Substitutions in an antibody Fv directed at an ArsR family transcriptional regulator

The site on this ArsR family transcriptional regulator from Pseudomonadota places acidic and basic side chains close together, beside a largely nonpolar loop. A binder must accommodate both kinds of charge and compensate for the water it displaces from them.

Target sequence: MSETIRHIVRRAILELLADIGGRHNDAELKLLLQPMGHRVSGREIRADLQQLCDERLVALEAVGGYLIAEITEDGRDCAEGNLVAPGVYRHRVMR

Starting Fv: VH: EVQLEQSGAELMKPGASVKISCKATGYTYTNLYIEWIKQRPGHSLEWIGEIKVRSGTTYYNEKVKGKVTFTADASSNTAYMQLSSLTSEDSAVYYCARGPGTFNYWGQGTTLTVSS VL: DIELTQSPATLSVTPGDSVSLSCRASQSIAELLHWYQQKSHESPRLLIKYADELESGIPSRFSGSGSGTDFTLSINSVETEDFGVYFCQQSIKLPLTFGGGTKLDIK

Folding the sequences together gives this model.
Amino acid sequence: MSETIRHIVRRAILELLADIGGRHNDAELKLLLQPMGHRVSGREIRADLQQLCDERLVALEAVGGYLIAEITEDGRDCAEGNLVAPGVYRHRVMR
Amino acid sequence: EVQLEQSGAELMKPGASVKISCKATGYTYTNLYIEWIKQRPGHSLEWIGEIKVRSGTTYYNEKVKGKVTFTADASSNTAYMQLSSLTSEDSAVYYCARGPGTFNYWGQGTTLTVSS
Amino acid sequence: DIELTQSPATLSVTPGDSVSLSCRASQSIAELLHWYQQKSHESPRLLIKYADELESGIPSRFSGSGSGTDFTLSINSVETEDFGVYFCQQSIKLPLTFGGGTKLDIK
């Protein structure tokens, strides 16, 4: 999967988390991304979440083999087009 | 390419304060975090904290609370670290690095020597 | 704070040998473990990010593995430019922490 496609998937993850709120694990997020048109492997979504955490866009907790994610303030800004971050596809129309 | 340029070496007396700068060039994202790392001779790397340059938001390692103050100038992508009440324990090389998370760009280091 | 314990502290090898360096975390950090190399009088250099992802420009003789609490940096056929100190670092939780380092020396 191309690097650009990975950037697009990471934007979709942030937008999803901003919309639904709260804490969600990697397996749940993988399923929720499918109807949005993004089919990702378990390894791929964990890698995407790890990079988003590294950029302070989500907070992660490792519990019993799951990654539990929650969007941060920076993550919400990025989802809304108010912040540009490495590894996340920028919104075509920037505010 | 991202480059981090640090201010020069400092020779200080105990009790003084010093301010070290780190200027980022070639960075095009608004999500610039500057990390500060201390390395004493024969010791490992110690994360001091970070500053989000755009907002001035800081995170400090609890071990340096009261010793260190971060500031930033967003217009010049420059971060500053001030060390106060210097002791010989503060003698080290101080690095800045581009964060957050992984440190893929590092400044050249600033050597601080505190001697009486 | 998450403690990272590196072993061995020093490893003496001959160029051409293959080596493995260990990093153990005091609690699970998933795959958010990164490896750096520091040569004498230089700034650290990122080698591997997220346990097993080779940074751009790093030779393929370097590789990483592990997840959770147990991580390994491997160097296949050590070259003379590989001698120096290797650090692991976690990025899941503040404060960010480094291991104590493993010094790779020429025998």

All structures and binding outcomes described here are computed, not measured. Numbering is sequential along each chain and follows no antibody scheme. Each candidate is built from and compared with the reference, the best design so far, initially the starting Fv.

Candidate 1. Predicted binding by the heavy-chain Glu50Asp + Pro100Lys variant falls far below that of the reference. In the reference, Glu50 forms a salt bridge with target Arg56, and Pro100 rests against target Glu55 and Arg56. The variant has no reliable placement, but a shorter acid and a new positive charge may both suit that arginine poorly.

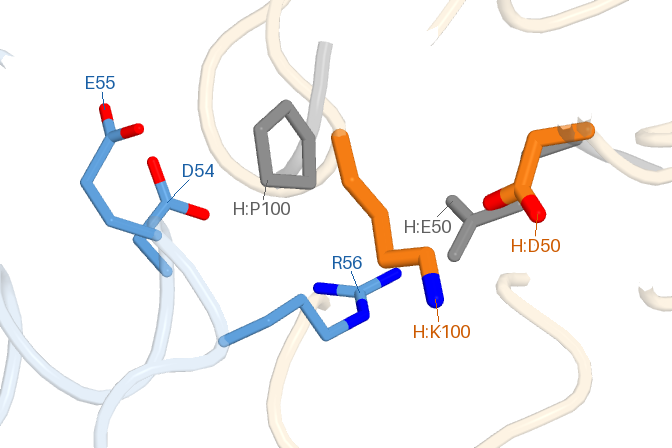
Heavy-chain Glu50Asp + Pro100Lys overlaid on the reference pose, with old side chains gray, new ones orange, and target Asp54, Glu55 and Arg56 blue. In every panel, a dashed line is a polar contact in that particular model; the text follows the consensus of the predictions, so the two can differ.

Candidate 2. Relative to the reference, heavy-chain Asn31His + Pro100Ser makes the predicted interaction much weaker. Asn31 lies against target Leu83 and Ala85, where histidine may fit badly, while serine removes the proline ring beside target Glu55 and Arg56. No dependable complex emerges, and neither effect is isolated.

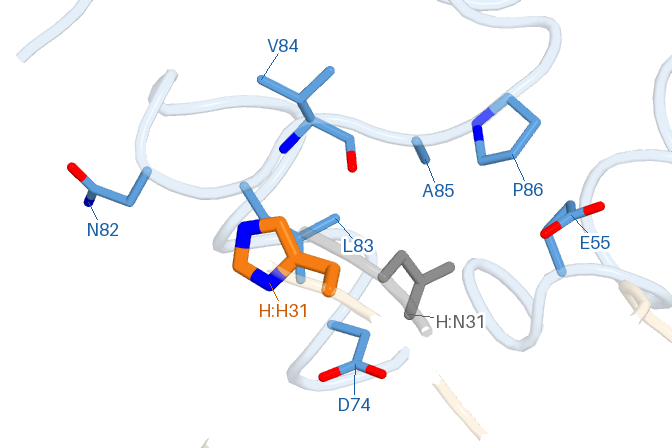
Heavy-chain Asn31His overlaid on the reference pose near target Leu83, Val84 and Ala85.

Candidate 3. With light-chain Tyr50Thr + Leu94Pro, the complex is expected to be far less stable. Tyr50 covers target Gln50, Gln51 and Asp54 and hydrogen-bonds to the aspartate, whereas Leu94 only grazes target Arg56. The new geometry is uncertain, but threonine is probably too short to replace the tyrosine.

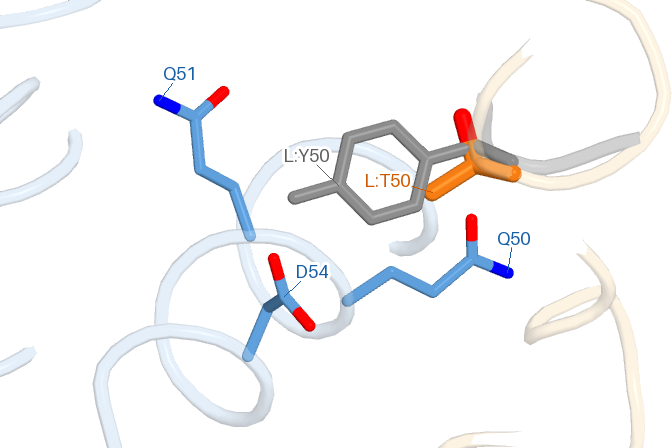
Light-chain Tyr50Thr overlaid on the reference pose near target Gln50, Gln51 and Asp54.

Candidate 4. As modelled, light-chain Ala30Leu + Leu94Gln leaves the binder much less adherent. Ala30 skirts target Arg46, Gln50, Ala62 and Leu67, and Leu94 makes marginal contact with target Arg56. Leucine may crowd the former group, although no trustworthy pose is available to show this.

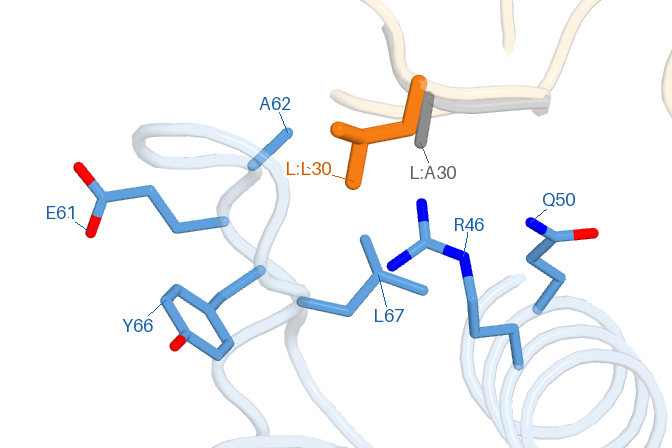
Light-chain Ala30Leu overlaid on the reference pose near target Arg46, Gln50, Ala62 and Leu67.

Candidate 5. Computed binding by heavy-chain Gly101Val + light-chain Leu96Tyr trails the reference by a wide margin. Both original residues lightly touch target Arg56, and the glycine also approaches target Asp54. The variant cannot be placed with confidence; there may be little room for added bulk.

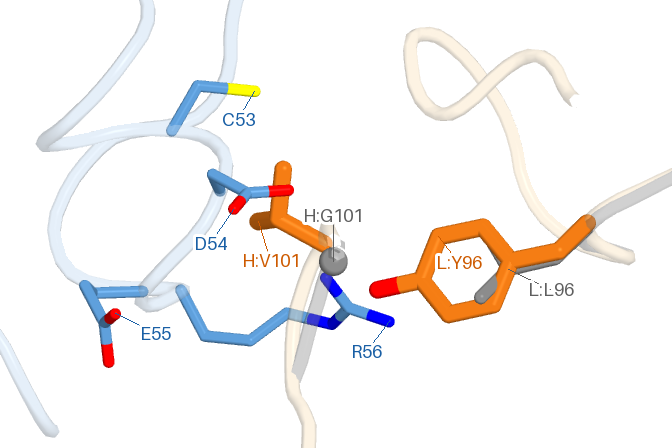
Heavy-chain Gly101Val + light-chain Leu96Tyr overlaid on the reference pose near target Asp54 and Arg56.

Candidate 6. Heavy-chain Tyr33Phe + light-chain Leu94Met makes the predicted interaction neither appreciably stronger nor weaker. Tyr33 contacts target Arg56 and hydrogen-bonds to target Asp74. The variant docks differently, with Phe33 against target Arg23, Val63 and Ile68 and Met94 just reaching that arginine, so the tie says little about the lost hydroxyl. The reference is retained.

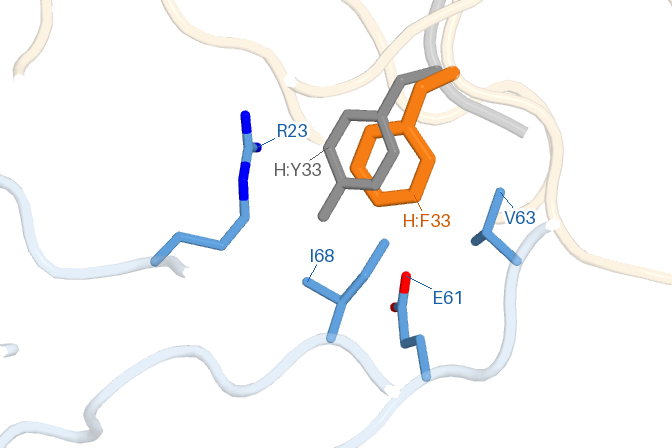
Heavy-chain Tyr33Phe near target Arg23, Val63 and Ile68, with the reference overlaid on the new pose.

Candidate 7. If the binder acquires heavy-chain Tyr33Val + light-chain Leu94Ala, the complex is predicted to be much less stable. Valine cannot reproduce the tyrosine's hydrogen bond to target Asp74, and both substitutions shrink side chains near target Arg56. Without a credible pose, the cause remains unresolved.

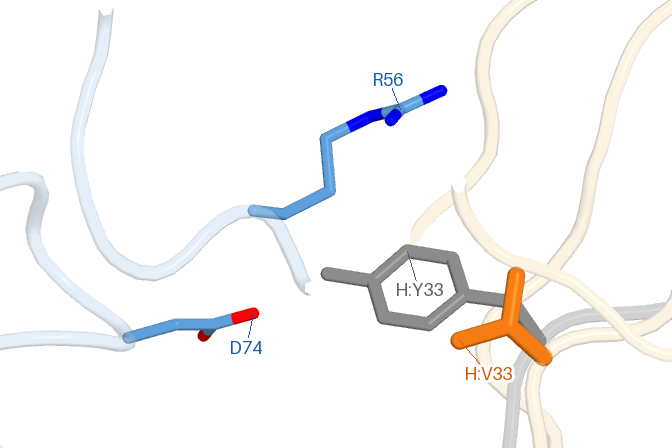
Heavy-chain Tyr33Val overlaid on the reference pose near target Arg56 and Asp74.

Candidate 8. In the model, heavy-chain Tyr33His + Arg54Tyr renders the binder about as adherent as the reference, which stays. Neither new residue keeps a steady contact, so Tyr33's interactions and Arg54's hydrogen bond to the target Asn82 backbone disappear. Heavy-chain Tyr29 also leaves target Val84 to Pro86. New packing of heavy-chain Asn31 on target Pro86 and heavy-chain Pro100 on target Asp54 may compensate.

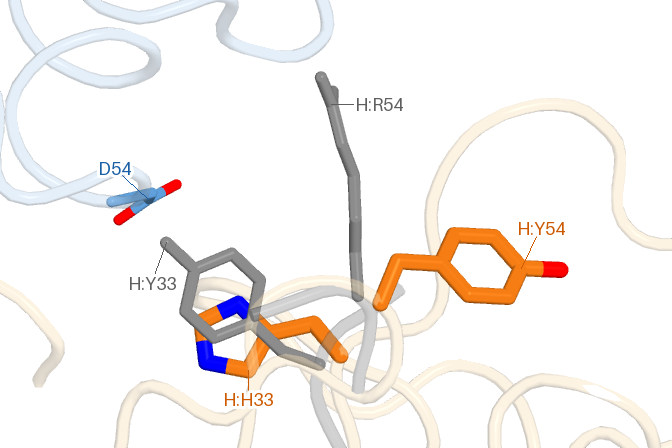
Heavy-chain Tyr33His + Arg54Tyr and target Asp54, with the reference overlaid on the new pose.

Candidate 9. Predicted binding by light-chain Ala30Gly + Leu32Gln lags far behind the reference. Leu32 sits against target Gln50 and Cys53, while Ala30 touches the target only lightly. A polar amide and a more flexible backbone could unsettle this patch, but the variant's contacts cannot be assigned.

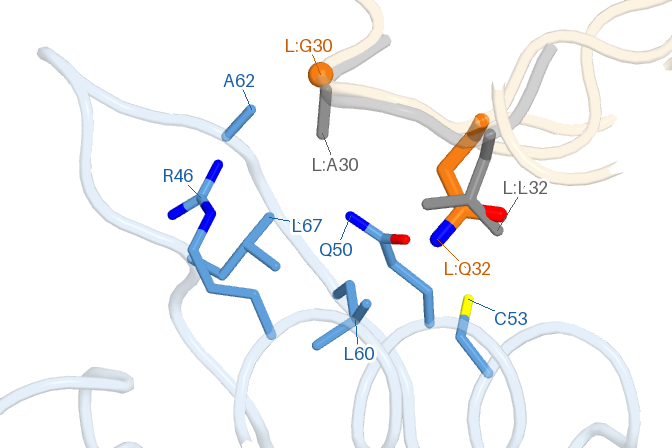
Light-chain Ala30Gly + Leu32Gln overlaid on the reference pose near target Gln50, Cys53 and Leu67.

Candidate 10. Relative to the reference, heavy-chain Thr102Ser + Phe103Leu strengthens the predicted interaction, and both substitutions are carried forward. Serine keeps the hydroxyl and preserves threonine's backbone and side-chain hydrogen bonds to target Asp54. Neither residue at position 103 steadily touches the target, so these contacts do not explain the gain.

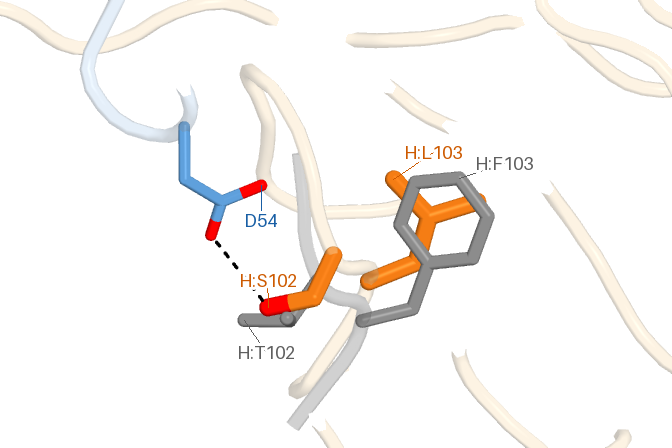
Heavy-chain Thr102Ser + Phe103Leu with target Asp54.

Candidate 11. With heavy-chain Tyr33Ile + light-chain Lys93Gln, the complex is expected to be far less stable. Ile33 still contacts target Arg56 but cannot hydrogen-bond to target Asp74; light-chain position 93 has no steady contact either way. Heavy-chain Glu35 gains a salt bridge to target Arg56, and some new packing appears. However, heavy-chain Gly101 and light-chain Ser91 lose hydrogen bonds to target Asp54, which may outweigh the gains.

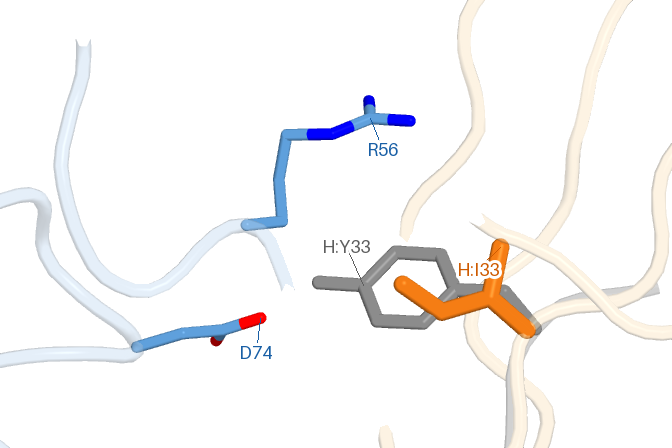
Heavy-chain Tyr33Ile with target Arg56 and Asp74.

Candidate 12. As modelled, heavy-chain Asn31His + light-chain Lys93Gln makes the binder much less adherent. In the current reference, Asn31 hydrogen-bonds to target Glu55 and lies against target Leu83 and Ala85, while Lys93 has no stable partner. The variant's pose is undetermined. Histidine may again fit poorly, although each substitution has now appeared in two unfavorable pairs.

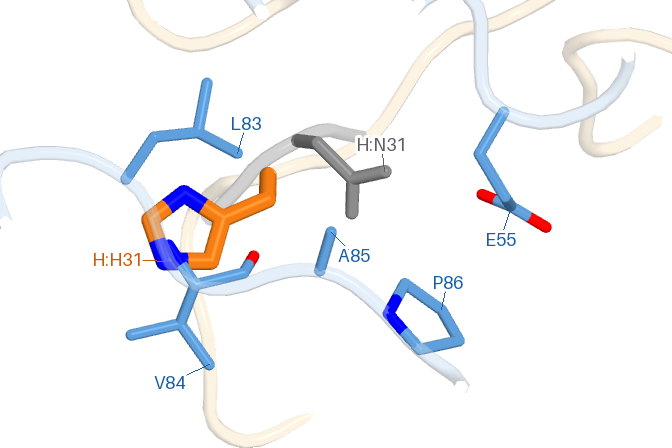
Heavy-chain Asn31His overlaid on the reference pose near target Glu55, Leu83 and Ala85.

Candidate 13. Computed binding by heavy-chain Gly101Gln + Ser102Gly falls far short of the reference. Both original residues hydrogen-bond to target Asp54 through their backbones, and the serine also uses its hydroxyl. No reliable structure results; relocating the glycine plausibly reshapes this part of CDR-H3.

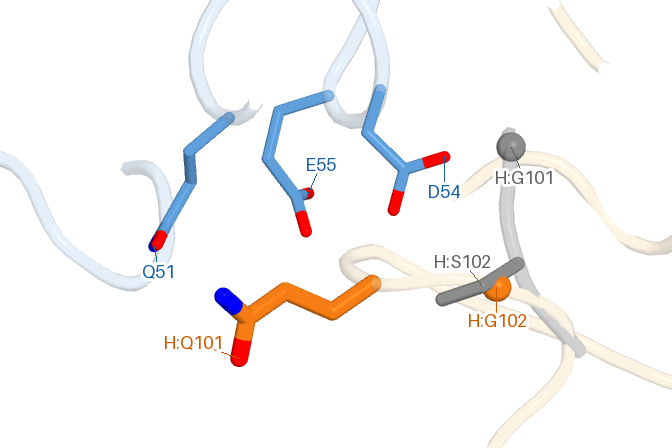
Heavy-chain Gly101Gln + Ser102Gly overlaid on the reference pose near target Gln51, Asp54 and Glu55.

Candidate 14. Heavy-chain Tyr33Ile + Gly99Leu makes the predicted interaction stronger and becomes the reference. Ile33 retains contact with target Arg56 without the bond to target Asp74, and position 99 still has no steady partner. Heavy-chain Glu35 gains a salt bridge to target Arg56, while heavy-chain Lys52 and Leu103 settle against target Asp74 and Pro86, respectively. Heavy-chain Pro100 loses its packing and Gly101 its backbone bond. Since candidate 11 also carries Ile33, the difference points to the accompanying substitution, perhaps through Leu99 rearranging CDR-H3.

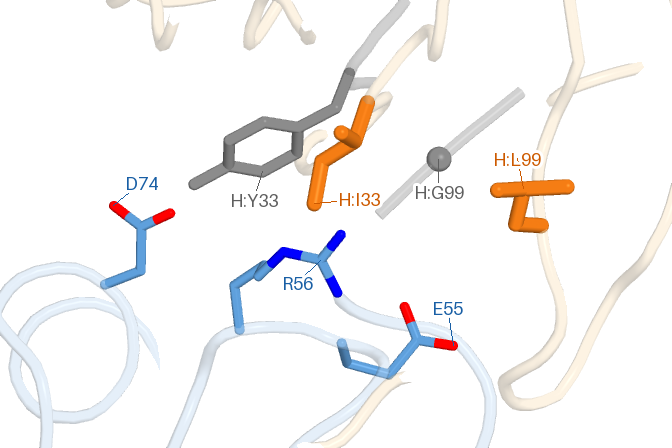
Heavy-chain Tyr33Ile + Gly99Leu with target Glu55, Arg56 and Asp74.

Candidate 15. If the binder acquires heavy-chain Ser102Ile + light-chain Ile92Lys, the modelled complex is much less stable. In the reference, Ser102 now bonds through its backbone to target Glu55 and touches target Pro86, while Ile92 meets target Leu60. The variant adopts another pose, with Ile102 disengaged and Lys92 against target Ile20 and Leu32, its backbone bonded to target His24. Either reversal of polarity could disfavor the original arrangement.

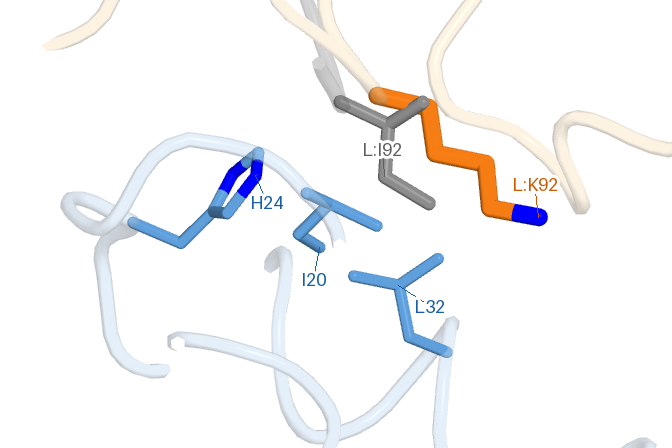
Light-chain Ile92Lys near target Ile20, His24 and Leu32, with the reference overlaid on the new pose.

Candidate 16. In the model, heavy-chain Thr30Ile + light-chain Ile92Phe renders the binder less adherent. Ile30 keeps the backbone pairing with target Val84 and contacts target Leu83 and Val84, but loses the hydroxyl bond to that valine's backbone. Phe92 extends contact from target Leu60 to Glu61 and Ala62. The added packing may not repay the lost bond or the cost of fitting a ring.

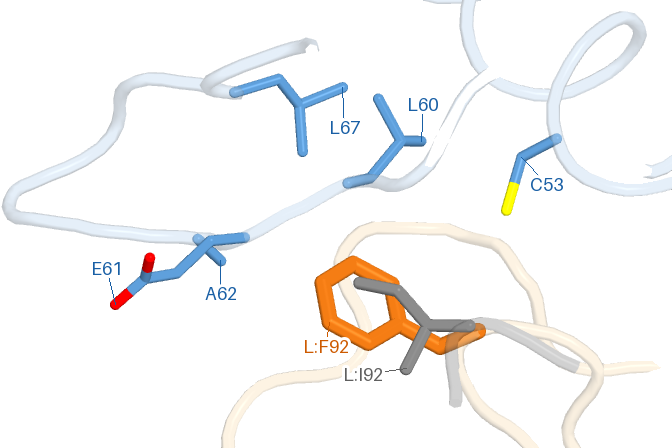
Light-chain Ile92Phe with target Leu60, Glu61 and Ala62.

Candidate 17. Predicted binding by heavy-chain Pro100Ser + light-chain Asp52Glu surpasses that of the reference, and both substitutions are kept. Whereas Pro100 only brushes target Asp54, Ser100 packs against it and hydrogen-bonds to target Glu55. The longer Glu52 reaches target Arg43, forming a salt bridge that aspartate lacks. Heavy-chain Gly101 again bonds to target Asp54, while light-chain Leu32 leaves target Cys53. Either substitution could account for the gain.

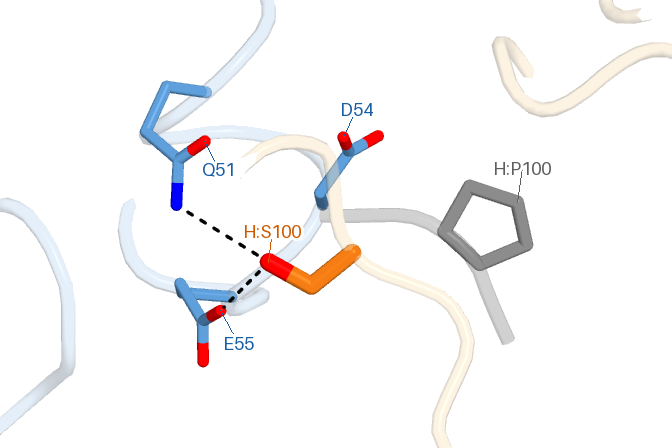
Heavy-chain Pro100Ser with target Gln51, Asp54 and Glu55.

Candidate 17 is the best design overall and is predicted to bind far better than the starting Fv. It carries heavy-chain Tyr33Ile + Gly99Leu + Pro100Ser + Thr102Ser + Phe103Leu and light-chain Asp52Glu.

Final Fv: VH: EVQLEQSGAELMKPGASVKISCKATGYTYTNLIIEWIKQRPGHSLEWIGEIKVRSGTTYYNEKVKGKVTFTADASSNTAYMQLSSLTSEDSAVYYCARLSGSLNYWGQGTTLTVSS VL: DIELTQSPATLSVTPGDSVSLSCRASQSIAELLHWYQQKSHESPRLLIKYAEELESGIPSRFSGSGSGTDFTLSINSVETEDFGVYFCQQSIKLPLTFGGGTKLDIK

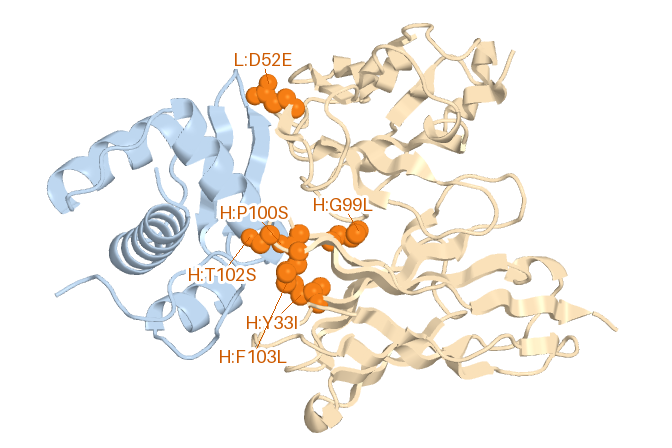
The final complex, with the target pale blue, the binder pale orange and the substituted side chains as orange spheres.

The predictions favor matching the target's charges. Acidic heavy-chain Glu35 and Glu50 meet target Arg56, while light-chain Glu31 and Glu52 meet target Arg46 and Arg43, respectively. Basic heavy-chain Lys52 and Arg98 likewise pair with target Asp74 and Glu55. The adjacent target acids Asp54 and Glu55 call for hydrogen-bond donors, supplied by heavy-chain Asn31, Ser100 and the Gly101 backbone, and by light-chain Tyr50 and Ser91.

Along the target loop from Leu83 to Pro86, the favored design packs heavy-chain Tyr29 and Leu103 and keeps small hydroxyl residues at heavy-chain positions 30 and 102. Aliphatic side chains serve at heavy-chain position 33, when accompanied by Leu99, and at light-chain positions 32 and 92.

The predictions discourage bulk at heavy-chain position 101 or light-chain position 30, histidine at heavy-chain position 31, lysine at heavy-chain position 100 or light-chain position 92, and loss of light-chain Tyr50. Because every substitution comes paired with another, these preferences are inferences, and Tyr33Ile and Pro100Ser in the heavy chain show how much an outcome can depend on the surrounding sequence.